Q: The target is translation initiation factor IF-3: MKVRINEFITHDKIRLIGDDGAQLGIMSAREALVMAESTGLDLVEISETADPPVCRIMNYDKFRYEQSKKLQEAKKKQTVVEVKEIKFRPKTEEHDLNFKIKNIKKFLAQKNKVKVTLRFRGREIVYAQSHGTDVLAKISEAIAEDGVIVQAPHMEGRQMVMLLGPKGG

The starting design is a 67-residue minibinder: SDKEEQLGWAFMPIAFAAFVTGKIKKGPGRLLLRAKKAVEEAGDRDPEEVAREVAEEFAREQRAAAQ

In silico complex, binder last:
């Protein structure tokens, strides 16, 4: 929405509000502009649809900066949820497992979803499926206070996939 | 064999679910192996029904051992 300011406000009559919020009465836009300029501020139209239109004396650069900052903060609260992927092997060594679990917790704390992928090689399946199941169980237990299971483990080709989400809404 | 592999794929989610829901307290990998063996030995029975029965027995054993 475009805001009219200063000399672009040409109404014969406007309701003027001062920088401090005081109602300064009804006058021409020209008279209001003189008042704004005399204090080193801007004349800003805040309600075009009112009768008469409403204008306010303010520092427009400061107002724009504050509005831009509010929009940026609102955009940050509307966080883009990403899906981070962490890959495991059924025979993952304990130190590597703990390192990857720490990363899962970090991603969940950042409000991201985490795709846990357990990949099997060749024909290790008969033996490794049991170990892989225990790896997934250990992961789920370790992150129980940091996240929730959004999608239960399922097969995608020769890999088992589980989707984790952050705790809370 | 390919049958053994496919049973493992089918039963991993079942064994995992038993663990995370608290139906069993430990050993989802052992549950998976027991379920695979039971299904292989059960002939024509529904594999999901057999696996569910195995999970219930496995849970019962864990409760008994905790006493």
């Amino acid at each position: 929405m475009k805001v009219r300011i200063n000399e672009f406000i040409t109404h014969d009559k406007i309701r003027l509000i001062g920088d401090d919020g005081a109602q300064l009465g009804i006058m021409s836009a020209r008279e209001a502009l003189v008042m704004a300029e005399s204090t080193g501020l801007d004349l800003v139209e805040i309600s075009e649809t009112a009768d008469p239109p409403v204008c306010r004396i303010m520092n427009y650069d400061k107002f724009r900066y504050e509005q831009s900052k509010k929009l940026q903060e609102a955009k940050k609260k509307q966080t883009v949820v990403e899906v981070k992927e962490i890959k495991f092997r059924p025979k993952t060594e304990e130190h590597d497992l703990n390192f990857k679990i720490k990363n899962i917790k970090k991603f969940l704390a950042q409000k991201n979803k985490v795709k846990v992928t357990l990949r099997f090689r060749g024909r290790e399946i008969v033996y490794a499926q049991s170990h892989g199941t225990d790896v997934l169980a250990k992961i789920s237990e370790a992150i129980a206070e940091d996240g929730v299971i959004v999608q239960a483990p399922h097969m995608e080709g020769r890999q088992m996939v589980m989707l984790l989400g952050p705790k809370g809404g | 064999s390919d049958k053994e592999e496919q049973l493992g794929w089918a039963f991993m989610p079942i064994a995992f679910a038993a663990f995370v829901t608290g139906k069993i307290k430990k050993g989802p990998g052992r549950l998976l192996l027991r379920a695979k063996k039971a299904v292989e030995e059960a002939g024509d029975r529904d594999p999901e029904e057999v696996a569910r029965e195995v999970a219930e027995e496995f849970a019962r054993e864990q409760r008994a051992a905790a006493q």

Where do they meet?

A: Binder helices 1 and 2 lie against the target's helical stretch from I125 to E141, with helix 1 also reaching nearby strands and loops. Here, residues numbered above 100 are the target's and the others are the binder's. All structures and outcomes are computed, and none has been checked by experiment.

Q: What do W9F and A55V do?

A: W9 rests against target F120, I125 and M155, while A55, in helix 3, has no lasting target contact. The pair is a large predicted gain and becomes the working design. F9 keeps F120 and M155 and trades I125 for Q129. V55 stays off the target and might steady the fold, but neither mutation can be credited alone.

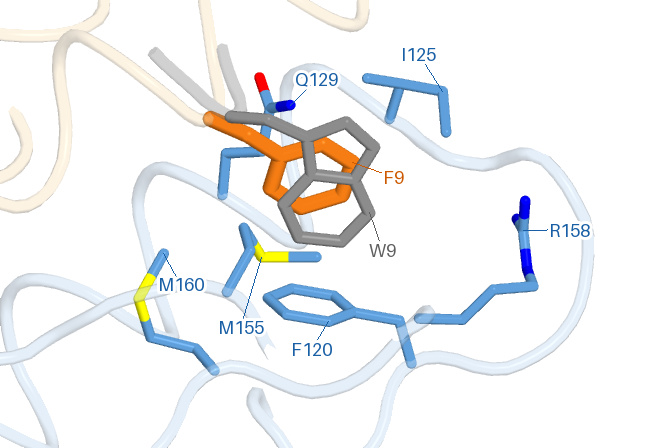
W9F near F120, I125 and M155, with the old side chain gray, the new one orange and target residues blue. Only one of the repeated predictions is pictured each time, with dashes for its possible hydrogen bonds; only those that persist from model to model count as bonds in the text.

Q: What about G8L, F19Y and G27D?

A: G8 grazes Q129, loop residue G27 grazes D134, and F19 lies against A137 and E141. This design is predicted to be very harmful. L8 reaches I125, V126 and Q129, but Y19 only brushes S140, and E5 loses its backbone hydrogen bond to Q129. D27 has no stable contact, perhaps because acidic D134 repels it.

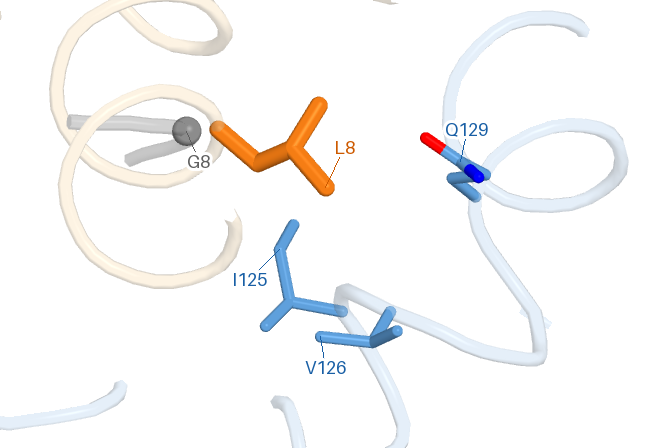
G8L beside target I125, V126 and Q129.

Q: And F9W, F11L and L32F?

A: F9 touches F120, Q129 and M155, F11 has no stable partner, and L32, in helix 2, meets Q129 and S130. The result is a predicted gain, so all three enter the working design. W9 adds I125, F32 keeps the leucine's partners, and L11 stays off the target. The larger aromatics may cover more surface, though their separate effects are unknown.

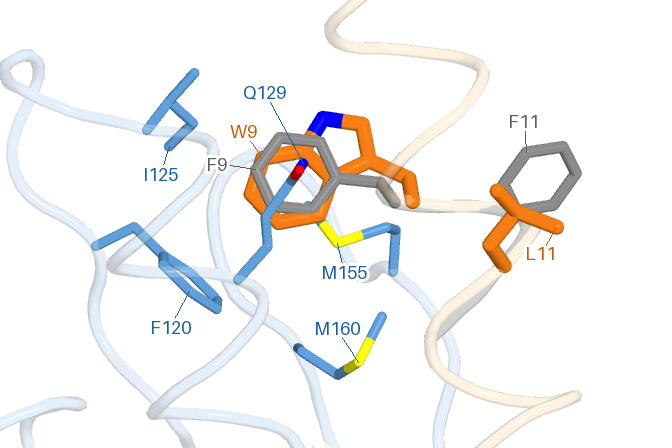
F9W and F11L, with target F120, I125 and M155.

Q: How do W9Q and F32S fare?

A: W9 spans F120, I125, Q129 and M155, and F32 covers Q129 and S130. Replacing both brings a large predicted loss, with no reliable placement on the target. Smaller polar groups probably cannot bury the surface those rings do.

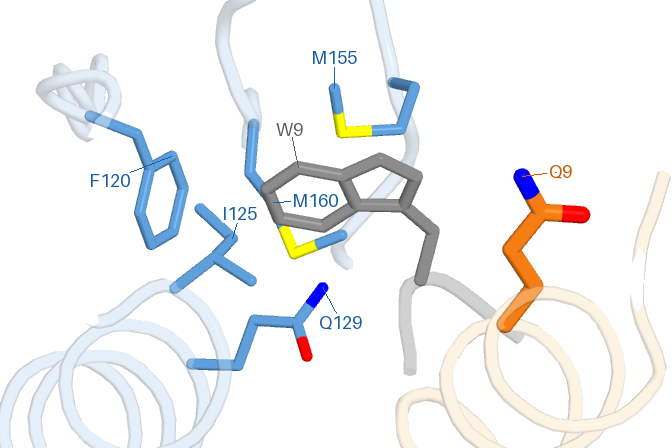
W9Q overlaid on the working design's pose, near target F120 and M155.

Q: What happens with G8I, A15S and F19H?

A: G8 and A15 skim Q129 and T133 respectively, and F19 contacts A137 and E141. The set is predicted to be very harmful, leaving the binder's position uncertain. Isoleucine may crowd the interface, while serine and histidine make this face of helix 1 more polar.

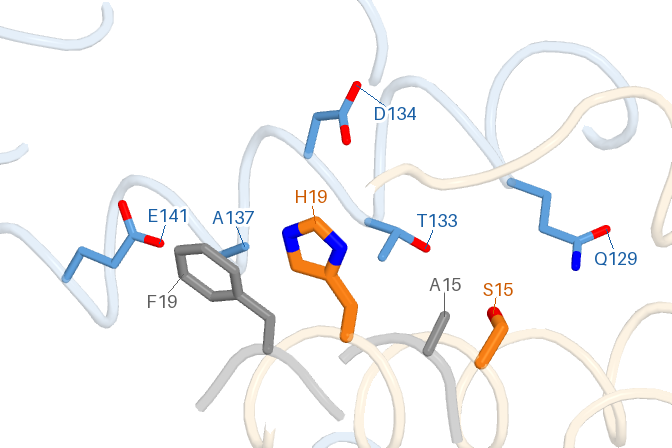
F19H and A15S near target T133, A137 and E141.

Q: What about V20W, F32M and L33E?

A: V20 brushes S140 and I149, F32 meets Q129 and S130, and L33 also rests on S130. A large predicted loss follows, and no dependable complex emerges. Tryptophan may be too bulky here, or glutamate costly to shield from water.

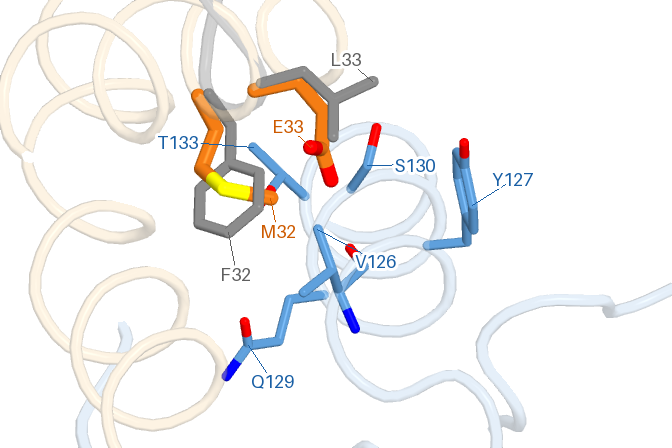
F32M and L33E overlaid on the working design's pose, near target Q129 and S130.

Q: And W9S with G27N?

A: W9 covers the patch around F120 and M155, and G27 lightly touches D134. Together they are predicted to be very harmful. N27 still grazes D134, but S9 holds none of the ring's contacts, and the binder shifts, pulling E5 from I125 and Q129. This suggests the ring helps anchor helix 1.

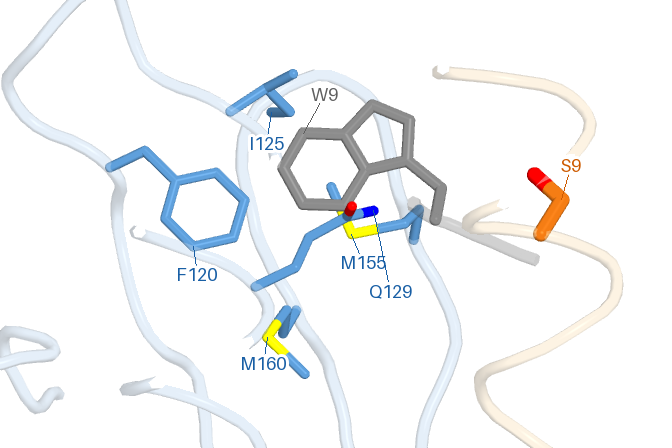
W9S beside target F120, I125 and M155.

Q: What do F16W, F32Y and K36F do?

A: F16 sits among L136, A137, S140, I149, P153 and M162. F32 meets Q129 and S130, and K36 touches V126. The predicted loss is large. W16 adds T133, Y32 adds V126 and a hydrogen bond to Q129, and F36 keeps V126. However, the binder moves, separating W9 from F120 and E5 from its partners, possibly to accommodate the extra bulk.

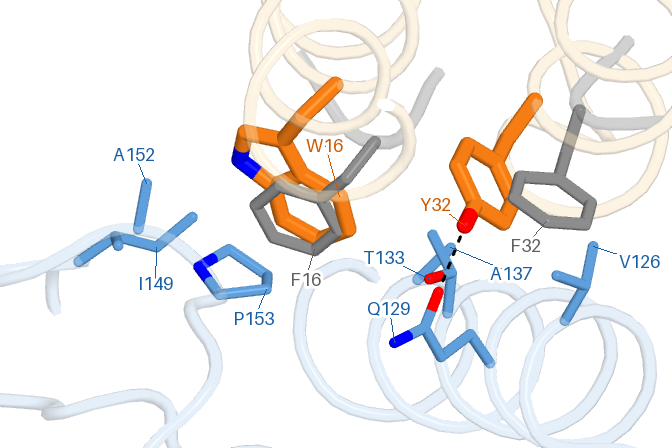
F16W and F32Y with target V126, Q129, A137 and P153.

Q: How about F16T, G29T and F32T?

A: F16 fills its mostly hydrophobic pocket, G29 makes backbone hydrogen bonds to S130 and D134, and F32 covers Q129 and S130. These mutations are predicted to be very harmful, with no trustworthy arrangement of the chains. Threonine is probably too small to replace either ring, yet may obstruct the close approach glycine allows.

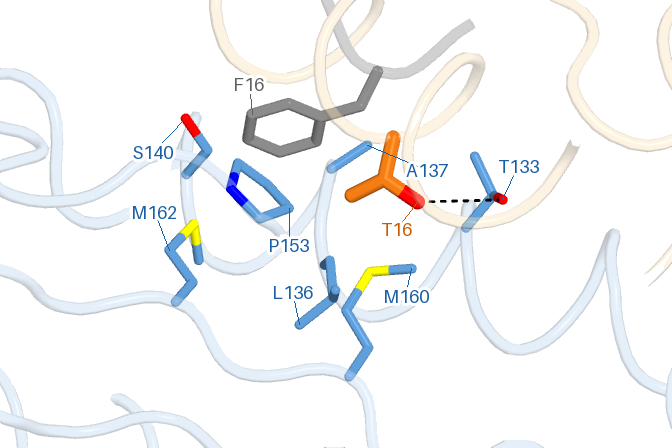
F16T among target L136, A137, P153 and M162.

Q: What comes of E5D, F19R and L33R?

A: E5 touches I125 and has its backbone bond to Q129, F19 meets A137 and E141, and L33 meets S130. This is a large predicted loss, even though R19 forms salt bridges with D134 and E141. D5 loses I125, R33 loses S130, and G29 no longer bonds to D134. Charge pairs on a watery surface may not repay the lost packing.

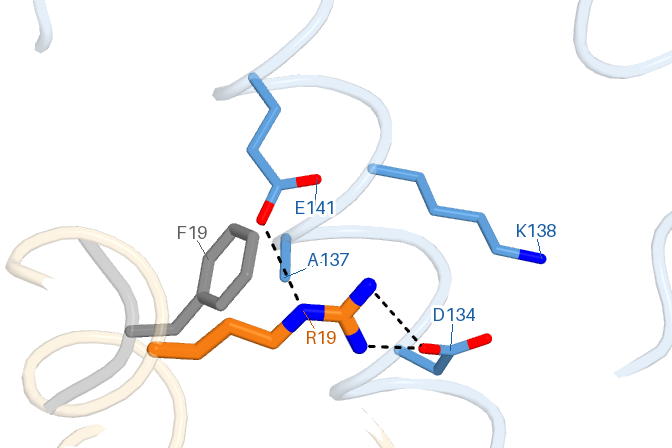
F19R near target D134, A137 and E141.

Q: And P13V, F16P and L33K?

A: P13 grazes P153, F16 occupies the pocket beside it, and L33 touches S130. The combination is predicted to be very harmful, and the binder cannot be placed with confidence. Proline at 16 removes the ring and a backbone hydrogen bond donor, so it may both empty the pocket and distort helix 1.

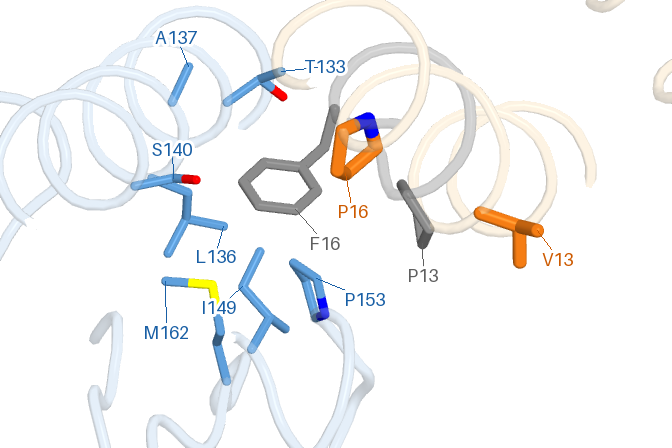
F16P and P13V overlaid on the working design's pose, near target L136 and P153.

Q: What about W9F, K23E and L33D?

A: W9 contacts F120, I125, Q129 and M155, loop residue K23 has no lasting partner, and L33 meets S130. The design shows a large predicted loss. F9 keeps only I125 and M155, and neither acid engages the target. Since F9 appeared in an earlier gain, suspicion falls partly on D33, as aspartate suits helices poorly.

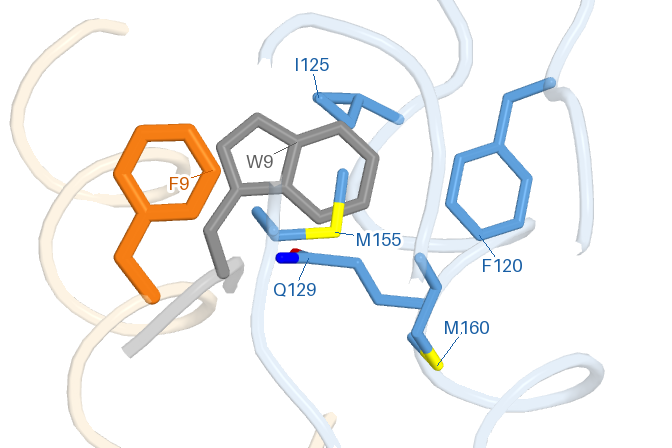
W9F with target F120, I125 and M155.

Q: How do F16M, F19Y and L33S fare?

A: F16 fills the pocket, F19 lies on A137 and E141, and L33 on S130. Changing all three is predicted to be very harmful. M16 picks up T133 but loses S140, I149 and M162, Y19 hydrogen-bonds to E141, and S33 disengages. Thinner hydrophobic packing probably outweighs the new bond.

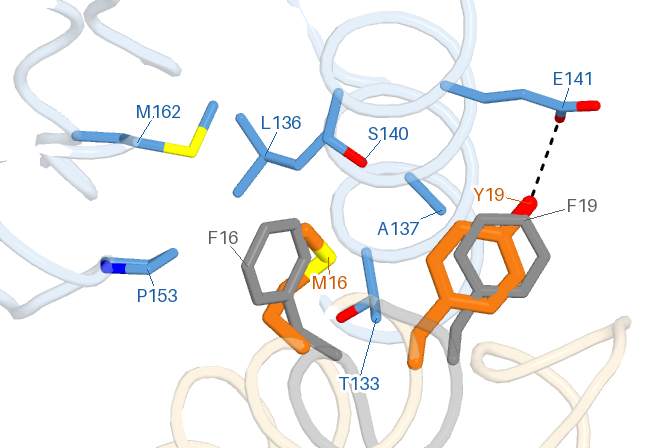
F16M and F19Y near target L136, A137 and E141.

Q: What happens with M12T and F16L?

A: M12 lies against F120, Q129, G132 and M160, one helical turn from F16 in its pocket. The outcome is a large predicted loss, without a reliable docked structure. Shrinking both neighbors may leave the middle of the interface underfilled.

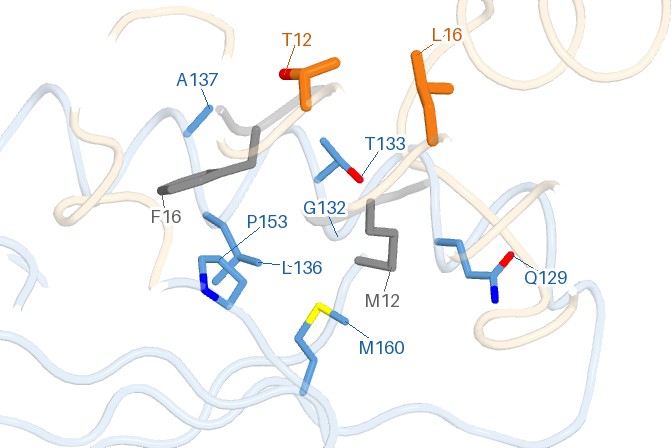
F16L and M12T overlaid on the working design's pose, near target G132, L136 and M160.

Q: And E5N with F19W?

A: E5 contacts I125 and Q129, and F19 contacts A137 and E141. This pair is predicted to be harmful. N5 preserves the glutamate's contacts, while W19 keeps both partners and adds hydrogen bonds to S140 and the A137 backbone. The contacts do not explain the loss.

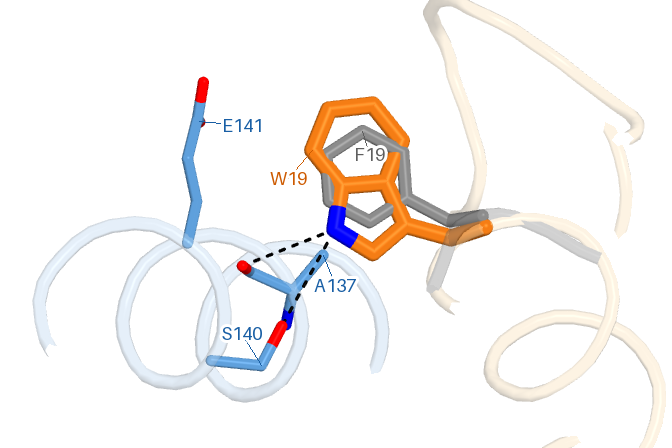
F19W beside target A137, S140 and E141.

Q: What do E5D, M12E and F16L do?

A: E5 meets I125 and Q129, M12 reaches F120 and M160, and F16 sits by L136 and M162. They give a large predicted loss, with the binder's placement unresolved. Burying a charge at 12 is probably costly, and leucine may again underfill the pocket.

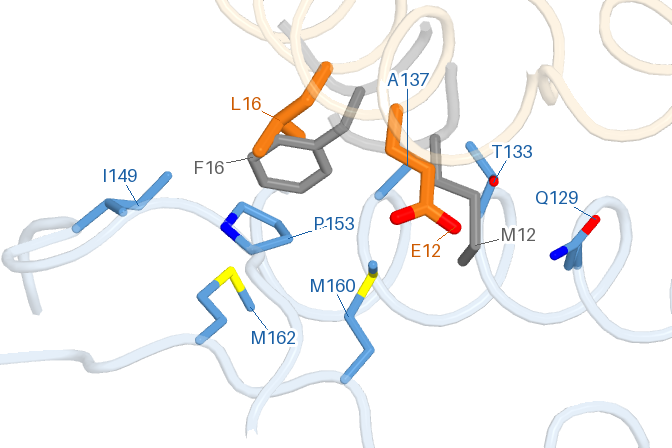
F16L and M12E overlaid on the working design's pose, near target P153, M160 and M162.

Q: How about F16Y, R30K and F32D?

A: F16 occupies the pocket, R30 skims S130, and F32 covers Q129 and S130. This set is predicted to be very harmful. Y16 hydrogen-bonds to S140 but loses I149, and K30 has no stable contact. D32 bonds to Q129 and S130, while E5 and G29 lose their respective backbone bonds to those residues. The new polar contacts may compete with the old ones.

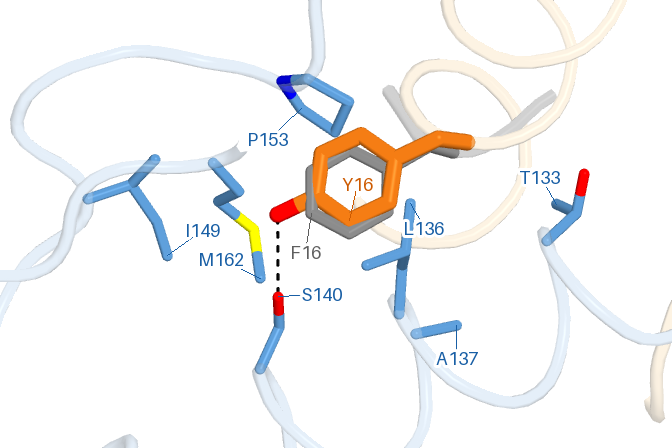
F16Y among target L136, S140, I149 and M162.

Q: Which design is best overall?

A: The one carrying F11L, L32F and A55V, with W9 restored. It has a confidently modelled interface and is a large predicted gain over the start: SDKEEQLGWALMPIAFAAFVTGKIKKGPGRLFLRAKKAVEEAGDRDPEEVAREVVEEFAREQRAAAQ

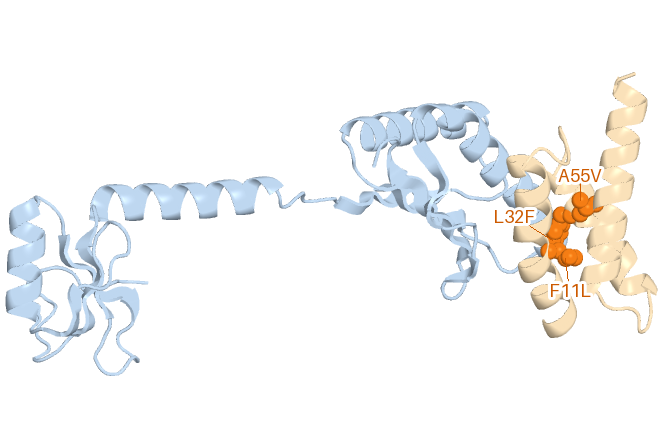
The whole complex, target pale blue and binder pale orange, with side chains that differ from the start as orange spheres.

Q: What does this target want from a binder?

A: The predictions favor a hydrophobic stripe along helix 1: an aromatic at 9 against target F120 and M155, methionine at 12 by M160, phenylalanine at 16 in the pocket of L136, I149 and M162, and phenylalanine at 19 over A137. E5 adds a backbone bond to Q129. On helix 2, they favor glycine at 29 close to S130 and D134, with phenylalanine at 32 and leucine at 33 over S130.

They disfavor small or charged replacements at these hydrophobic positions, larger rings at 16 or 19, and trading packing for hydrogen bonds or salt bridges. Because the mutations always come in groups, each single-position preference remains an inference.